# Mutating a nanobody against a putative ABC transporter ATP-binding protein

The target was a putative ABC transport system ATP-binding protein from Eubacteriales.

Target sequence: MDIRLDAIIKKYKRDKREFTVLDNISVTLPQGKFTVISGDSGVGKSTLLNIVAGLSKPTEGKVYYGEKEITALGDEELAKLRTGFMGVMTQNCELIPYLTLIENLKLAYDISAKGGKNKNLIGDGTGDSDDTSDNIGNGENISNGNNTGKGNKTGKESPEGEEPTSFSAELLDALGLSQLRNEYPSSLSSGEIKRAAIARTLITKPDLIIMDEPTANLDRKNVRAVLQLLKRFSTQGSTVIISSHEQEAIAEADFKYELEHTT

Starting nanobody, numbered sequentially along the chain: QVQLVESGGGVVQPGRSLRLSCAASGFTDSIYLMGWYRQAPGKQRELVARIFSEDGEKNYADSVKGRFTISRDNSKNTMYLQMNSLKPEDTAVYYCAALVIDDNGLPELYWGQGTQVTVSS

Here is the predicted structure of the unmutated complex.
């Protein structure tokens, strides 16, 4: 589905003064395309992305995911969309400090697996999707001291379990992080933390991907790796929306929207 | 709303045992994992042991493997740390931690206030 912004206005107050950050923004961001929101630092790109993602409400105007007005949704429903349907990376891309890199990815996957039903909130209309699989994931393992039970898979692929293991390795390799999988965030550089946060966002295979400056402050090789990965998601049907001021990112865009400075 | 209350710390001689408890209360959400961390004076806080709620998988720091055992009673949301063969190097404040996933799918890490364990002759 397309993402439609209709007459978006966002104002902030500071020291009794009111500042307009976004002034009457109307644009349709195409489904399944790689979109870049461009513009100079401080022009409102993060504000716009937060509104698109439902993390912030506009002062005026509406946002639609297809026919669904998300600006009319409550905070709980919006949060459910963010756990299943969409992947969002804000400027603050911290990892959970007491989990390793791969454990951070597993956490994101596990949260998404529990919320997998949330993907129906947008595209299914009246879909009483049958519950053919709602009992599968609640098996508590009570293995008392089973030391050999974990790696003994005979090439078995569960619908969810196999995908995270294989896919997490693919993401880490694409982002140059494979050797760091067992490192804690305190041992990672800022660029490595950003790339790990990108992997965490993508491990859930979201239908809508929103990232704020995902290539900022990365070296050229890693900028290319991130853009290739995001482009691959869009080619496979995901709607990808990023902010960037970098020309390489803008050049890769299927759709570009330049955000201009307001007075 | 989540509260973590540690108990069971104290002063013991080397070679002795202690059992720490962490009672978790105030939950409306799922706990993803619980764990014990410790911090000695002038040192960084470090993982001691943790247990994942889904499959009961346990991880231990190398310095405590074979001596410490973590367990959890899910019906009471209480976690335990059995500490055997205590050494002076185990002297630290021990913190209970819980990583909780709220109804909106957001992870949040909670800490207890800590309990002192002192191992000295």

All structures and binding effects described here were predicted by computation, and none was measured.

## N104Y

N104Y was expected to leave binding about as it was. The binder's Asn104, in CDR3, rested against target Ala79, and tyrosine kept that contact as the pose shifted. The larger ring apparently found nothing more to hold, and the starting design remained the incumbent.

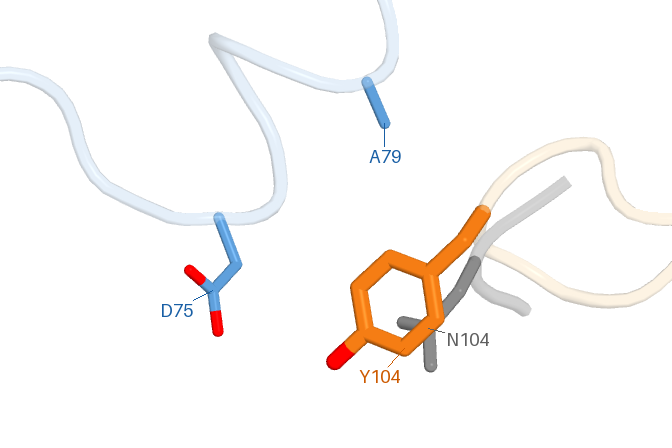
N104Y near target Asp75 and Ala79, with the old binder laid onto the new pose, the old side chain gray, the new one orange and target residues blue. Each close-up shows one of several predicted models, with close polar atoms joined by dashes; only those that persist from model to model count as bonds in the text.

## Y32F

With Y32F, the binder was predicted to grip the target worse. Its CDR1 residue Tyr32 lay against target Leu107 and Asp110 and hydrogen-bonded to the aspartate. Phenylalanine keeps the ring but lacks the hydroxyl, and this variant could not be placed reliably on the target, suggesting that the hydrogen bond helped anchor the binder. Tyr32 stayed.

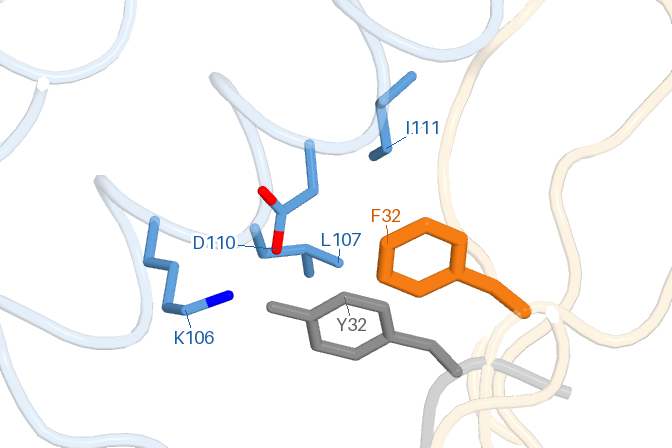
Y32F beside target Lys106, Leu107, Asp110 and Ile111.

## D55T and L109F

What D55T and L109F did, basically, was boost predicted binding greatly. Binder position 55, in CDR2, had no lasting contact before or after. In CDR3, Leu109 had touched only target Tyr98, whereas Phe109 spanned Ile96, Tyr98 and Leu99 of that target loop. The pose moved, and binder Ile101 gained contact with target Leu107.

A broad ring covering a hydrophobic patch seemed the likelier explanation, although neither mutation was tested alone. Both were carried forward in the new incumbent.

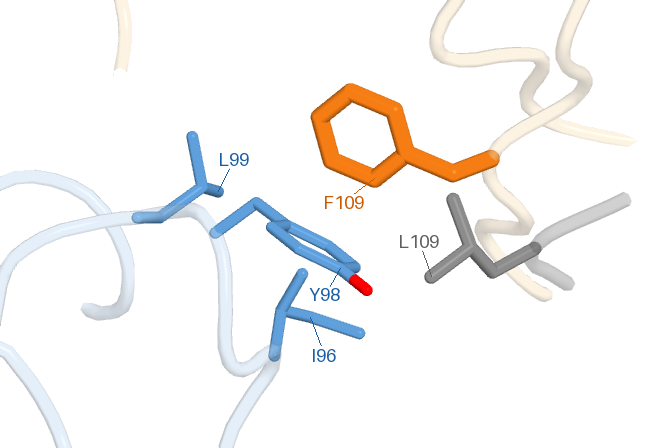
L109F with target Ile96, Tyr98 and Leu99.

## R50V and G105L

Once R50V and G105L were made, modelled binding was far poorer. Binder Arg50, in CDR2, had formed a salt bridge with target Glu103, which the short, uncharged valine hardly reached. In CDR3, Gly105 had only grazed target Thr83 and Ile111, while leucine settled against Thr83 and Lys114.

The repositioned binder gained contacts from Leu47 to target Tyr184 and from Ile101 to target Lys114, plus a hydrogen bond from Asn59 to target Glu103, while its Asn104 left target Ala79. The lost salt bridge probably outweighed these gains, and the incumbent stood.

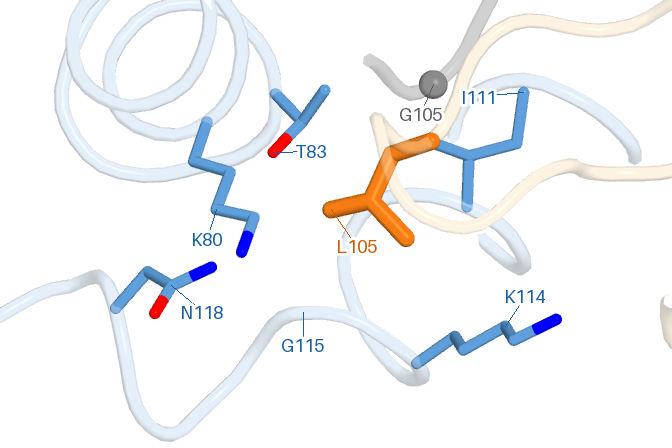
G105L among target residues including Thr83, Ile111 and Lys114.

## P107W

Recognition of the target was predicted to deteriorate sharply with P107W. The binder's Pro107, in CDR3, had nestled against the target's helical Leu107 and Ile111, but tryptophan met target Ile96 instead. In the altered pose, binder Tyr32 lost its packing against target Asp110, and binder Leu99 came away from target Leu107. The bulky indole may have pushed these partners apart. The mutation was dropped.

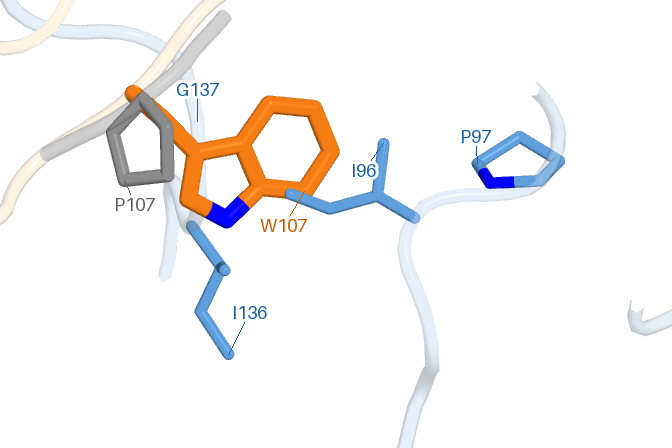
P107W near target Ile96, Pro97, Ile136 and Gly137, with the old binder laid onto the new pose.

## R50V and F109Y

The computed interface after R50V and F109Y was plausibly much less stable. No dependable pose emerged, so the new side chains could not be assigned contacts. Valine could not reproduce binder Arg50's salt bridge to target Glu103, and tyrosine added a polar hydroxyl where binder Phe109 had met target Ile96, Tyr98 and Leu99. Either could have hurt, and neither was kept.

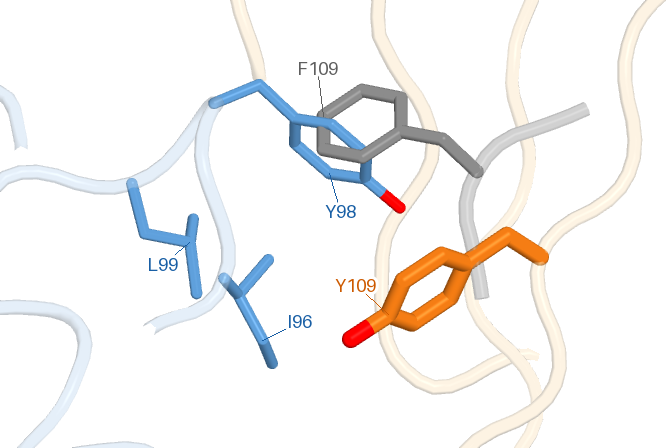
F109Y with target Ile96, Tyr98 and Leu99.

## D103R

D103R was expected to improve binding. Binder Asp103, in CDR3, had no consistent partner, whereas arginine formed a salt bridge with target Glu76. The pose shifted, and the binder's framework Tyr37 lost a hydrogen bond to the backbone of target Tyr98. Offering a long, positive side chain to an acidic residue apparently more than repaid that loss, and this variant became the incumbent.

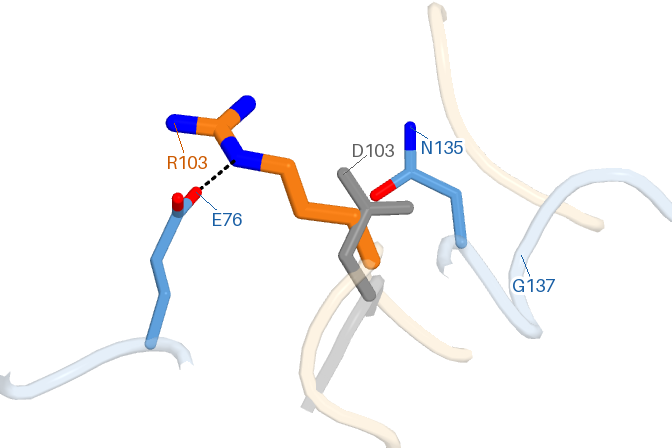
D103R near target Glu76, Asn135 and Gly137, with the old binder laid onto the new pose.

## D29Y and L99I

With D29Y and L99I, the modelled binder gripped the target far worse. Its CDR1 position 29 made no persistent contact as either residue. Binder Leu99, in CDR3, had leaned on target Leu107, but in the shifted pose isoleucine met the target's Ile96 and Leu99 instead.

Isoleucine branches closer to the backbone than leucine, so even this conservative swap may have spoiled the fit, though D29Y could have contributed. The incumbent was retained.

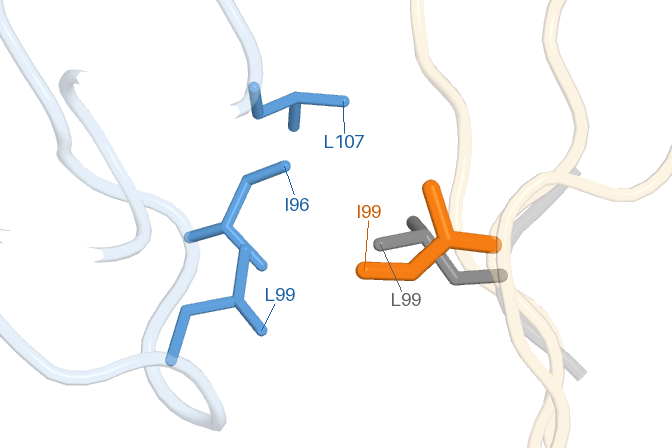
The binder's L99I beside the target's Ile96, Leu99 and Leu107.

## Y32L and R50H

Y32L and R50H together greatly reduced predicted binding. Leucine lacked the ring and hydroxyl with which binder Tyr32 had engaged target Leu107 and Asp110. Histidine, shorter than arginine and usually neutral, was an unlikely replacement in binder Arg50's salt bridge to target Glu103. The variant had no convincing placement, perhaps because both polar anchors went at once, and it was discarded.

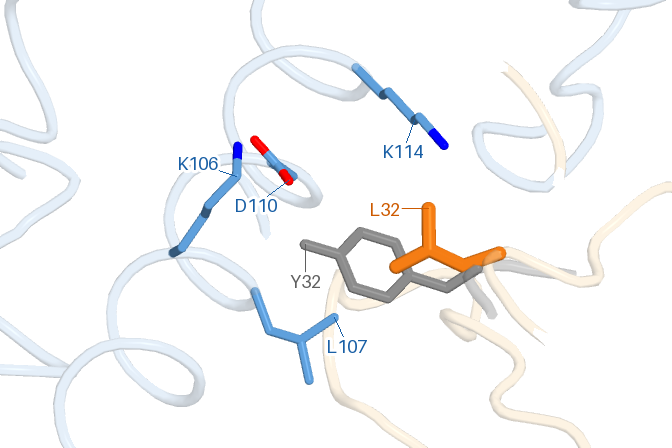
Y32L near target Lys106, Leu107, Asp110 and Lys114, with the variant laid onto the earlier design's pose.

## N104I and P107Y

When N104I and P107Y were made, binding was computed to be much poorer. Binder Ile104 kept the contact with target Ala79 and added Glu76. Binder Tyr107 met target Ile96 and Leu107 but gave up proline's contact with Ile111. The pose moved, restoring binder Tyr37's hydrogen bond to the target Tyr98 backbone. Given the P107W result, losing proline was the likelier cause. Neither mutation was carried forward.

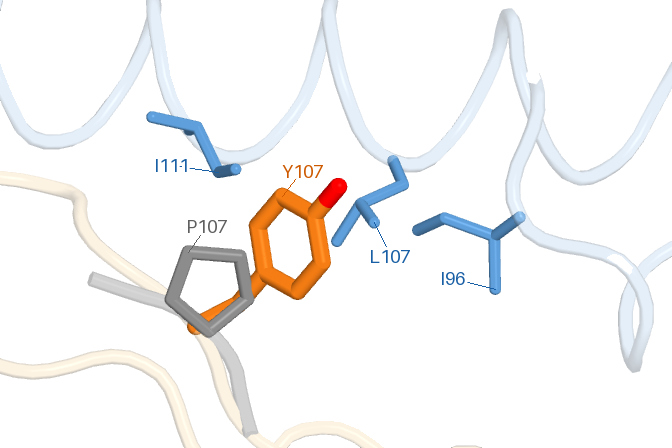
P107Y with target Ile96, Leu107 and Ile111, the old binder laid onto the new pose.

## E54T and P107V

Under E54T and P107V, predicted recognition of the target deteriorated severely. Binder position 54, in CDR2, traded glancing contacts with target Lys114 and Lys153 for equally faint ones with Ile136, Asn138 and Gly139. Binder Val107 held target Leu107 but lost Ile111, and the changed pose again let binder Tyr37 bond to the target Tyr98 backbone.

Valine is small, so bulk alone seemed an incomplete account of this position. Proline's rigid ring may also have shaped CDR3, although E54T's share was unknown. The incumbent stayed.

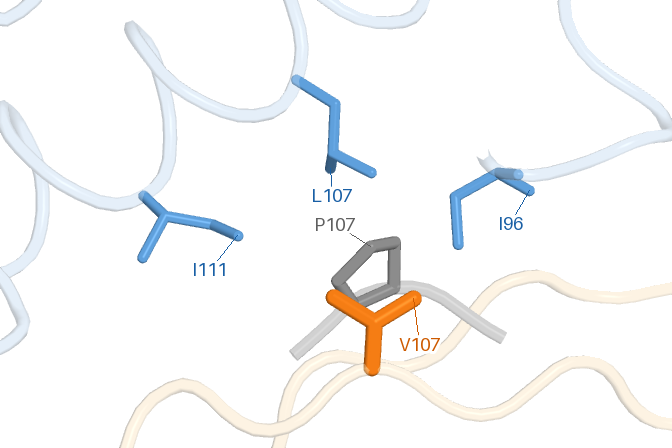
P107V beside target Ile96, Leu107 and Ile111.

## R50H and G105L

After R50H and G105L, the modelled interface was plausibly less stable. Binder His50 made a hydrogen bond to target Glu103 in place of the salt bridge, and binder Leu105 pressed on target Thr83, which glycine had only brushed.

As the binder shifted, its Phe52 met target Lys106, its Phe109 met target Leu99, and its Tyr37 bonded to the target Tyr98 backbone, while its Asn104 left target Ala79. Histidine may have replaced arginine in part, consistent with a milder setback than when valine accompanied G105L. The variant was set aside.

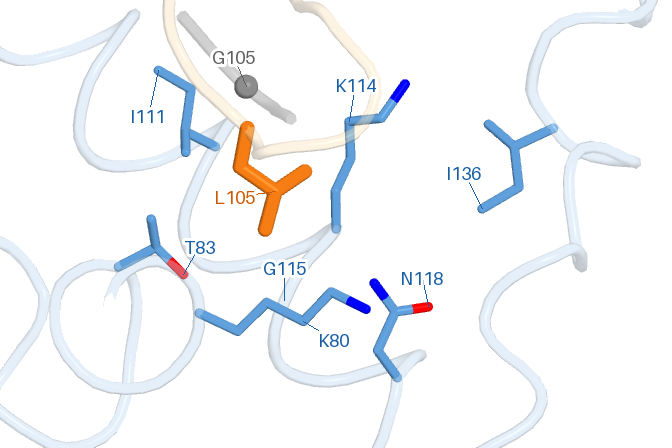
G105L among target residues including Lys80, Thr83, Ile111 and Lys114.

## D102L and F109W

D102L and F109W were expected to improve binding. Binder position 102, in CDR3, had no stable contact either way. Binder Phe109 had touched target Ile96 and Tyr98 in the incumbent, while Trp109, in a shifted pose, lay against Tyr98 alone. The contacts did not explain the gain, though a larger aromatic face might suit that tyrosine. Both mutations entered the new incumbent.

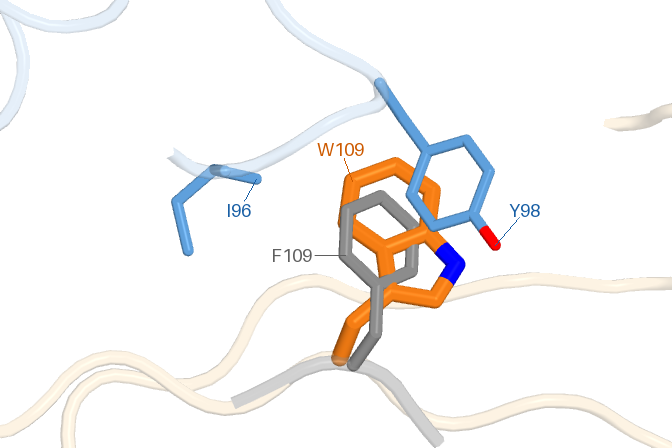
F109W with target Ile96 and Tyr98.

## S30Q and W109L

With S30Q and W109L, the binder's predicted grip was far weaker. In CDR1, Ser30 had scarcely reached target Lys114, whereas glutamine lay against it and formed a hydrogen bond. The pose also moved, and binder Leu109 only skimmed target Tyr98, where tryptophan had been seated. Losing that aromatic contact probably cost more than the new bond supplied, and the incumbent held.

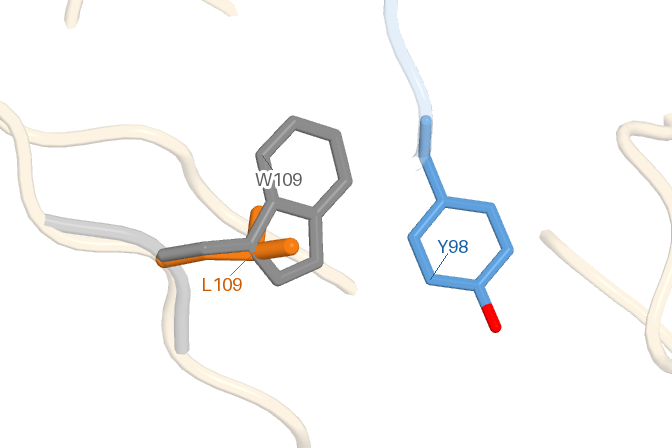
W109L beside target Tyr98, with the old binder laid onto the new pose.

## S30N and E57G

What S30N and E57G did, basically, was leave computed binding as it was. Binder Asn30 lost serine's faint touch on target Lys114, and CDR2 position 57 had no regular partner before or after. The pose adjusted, bringing binder Trp109 against target Leu99 without evident benefit. Both mutated positions appeared peripheral, and the incumbent was unchanged.

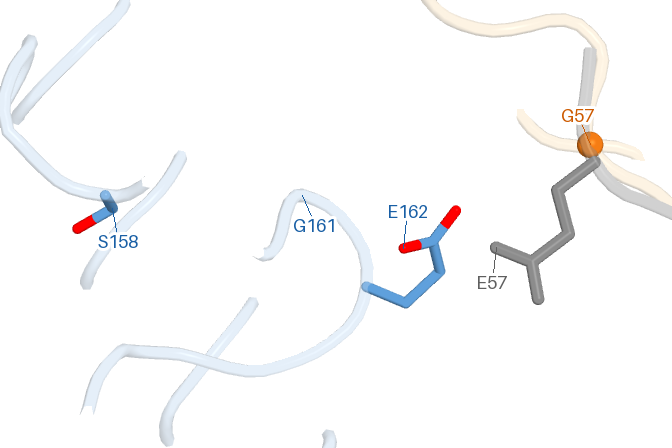
E57G with target Ser158, Gly161 and Glu162.

## The final design

The best design was the incumbent established by D102L and F109W. It differed from the start by D55T, D102L, D103R and L109W, had a confidently modelled interface, and was predicted to bind far better.

Final sequence: QVQLVESGGGVVQPGRSLRLSCAASGFTDSIYLMGWYRQAPGKQRELVARIFSETGEKNYADSVKGRFTISRDNSKNTMYLQMNSLKPEDTAVYYCAALVILRNGLPEWYWGQGTQVTVSS

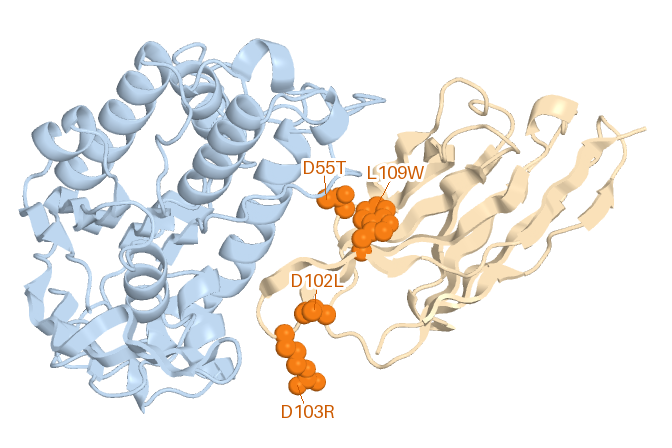
The whole final complex, with the target pale blue, the binder pale orange and side chains that differ from the start as orange spheres.

## What this target wants from a binder

The predictions favored a hydrophobic core supported by polar anchors. Binder Leu99, Ile101 and Pro107 covered the target patch formed by Ile96, Leu107 and Ile111, while binder Trp109 and framework Trp111 lay against target Tyr98. Designs with phenylalanine or tryptophan at binder position 109 fared better than those with leucine, though always alongside another mutation.

The favored anchors were binder Tyr32, with its hydroxyl for target Asp110, and binder Arg50, with its charge for target Glu103. Arginine at binder position 103 also helped, although its bridge to target Glu76 was not among the final design's main contacts.

The predictions argued against removing the binder's Tyr32 hydroxyl or replacing its Pro107 and, from paired mutations only, against replacing its Arg50 or Leu99. Extra contacts elsewhere did not rescue variants that disturbed these positions.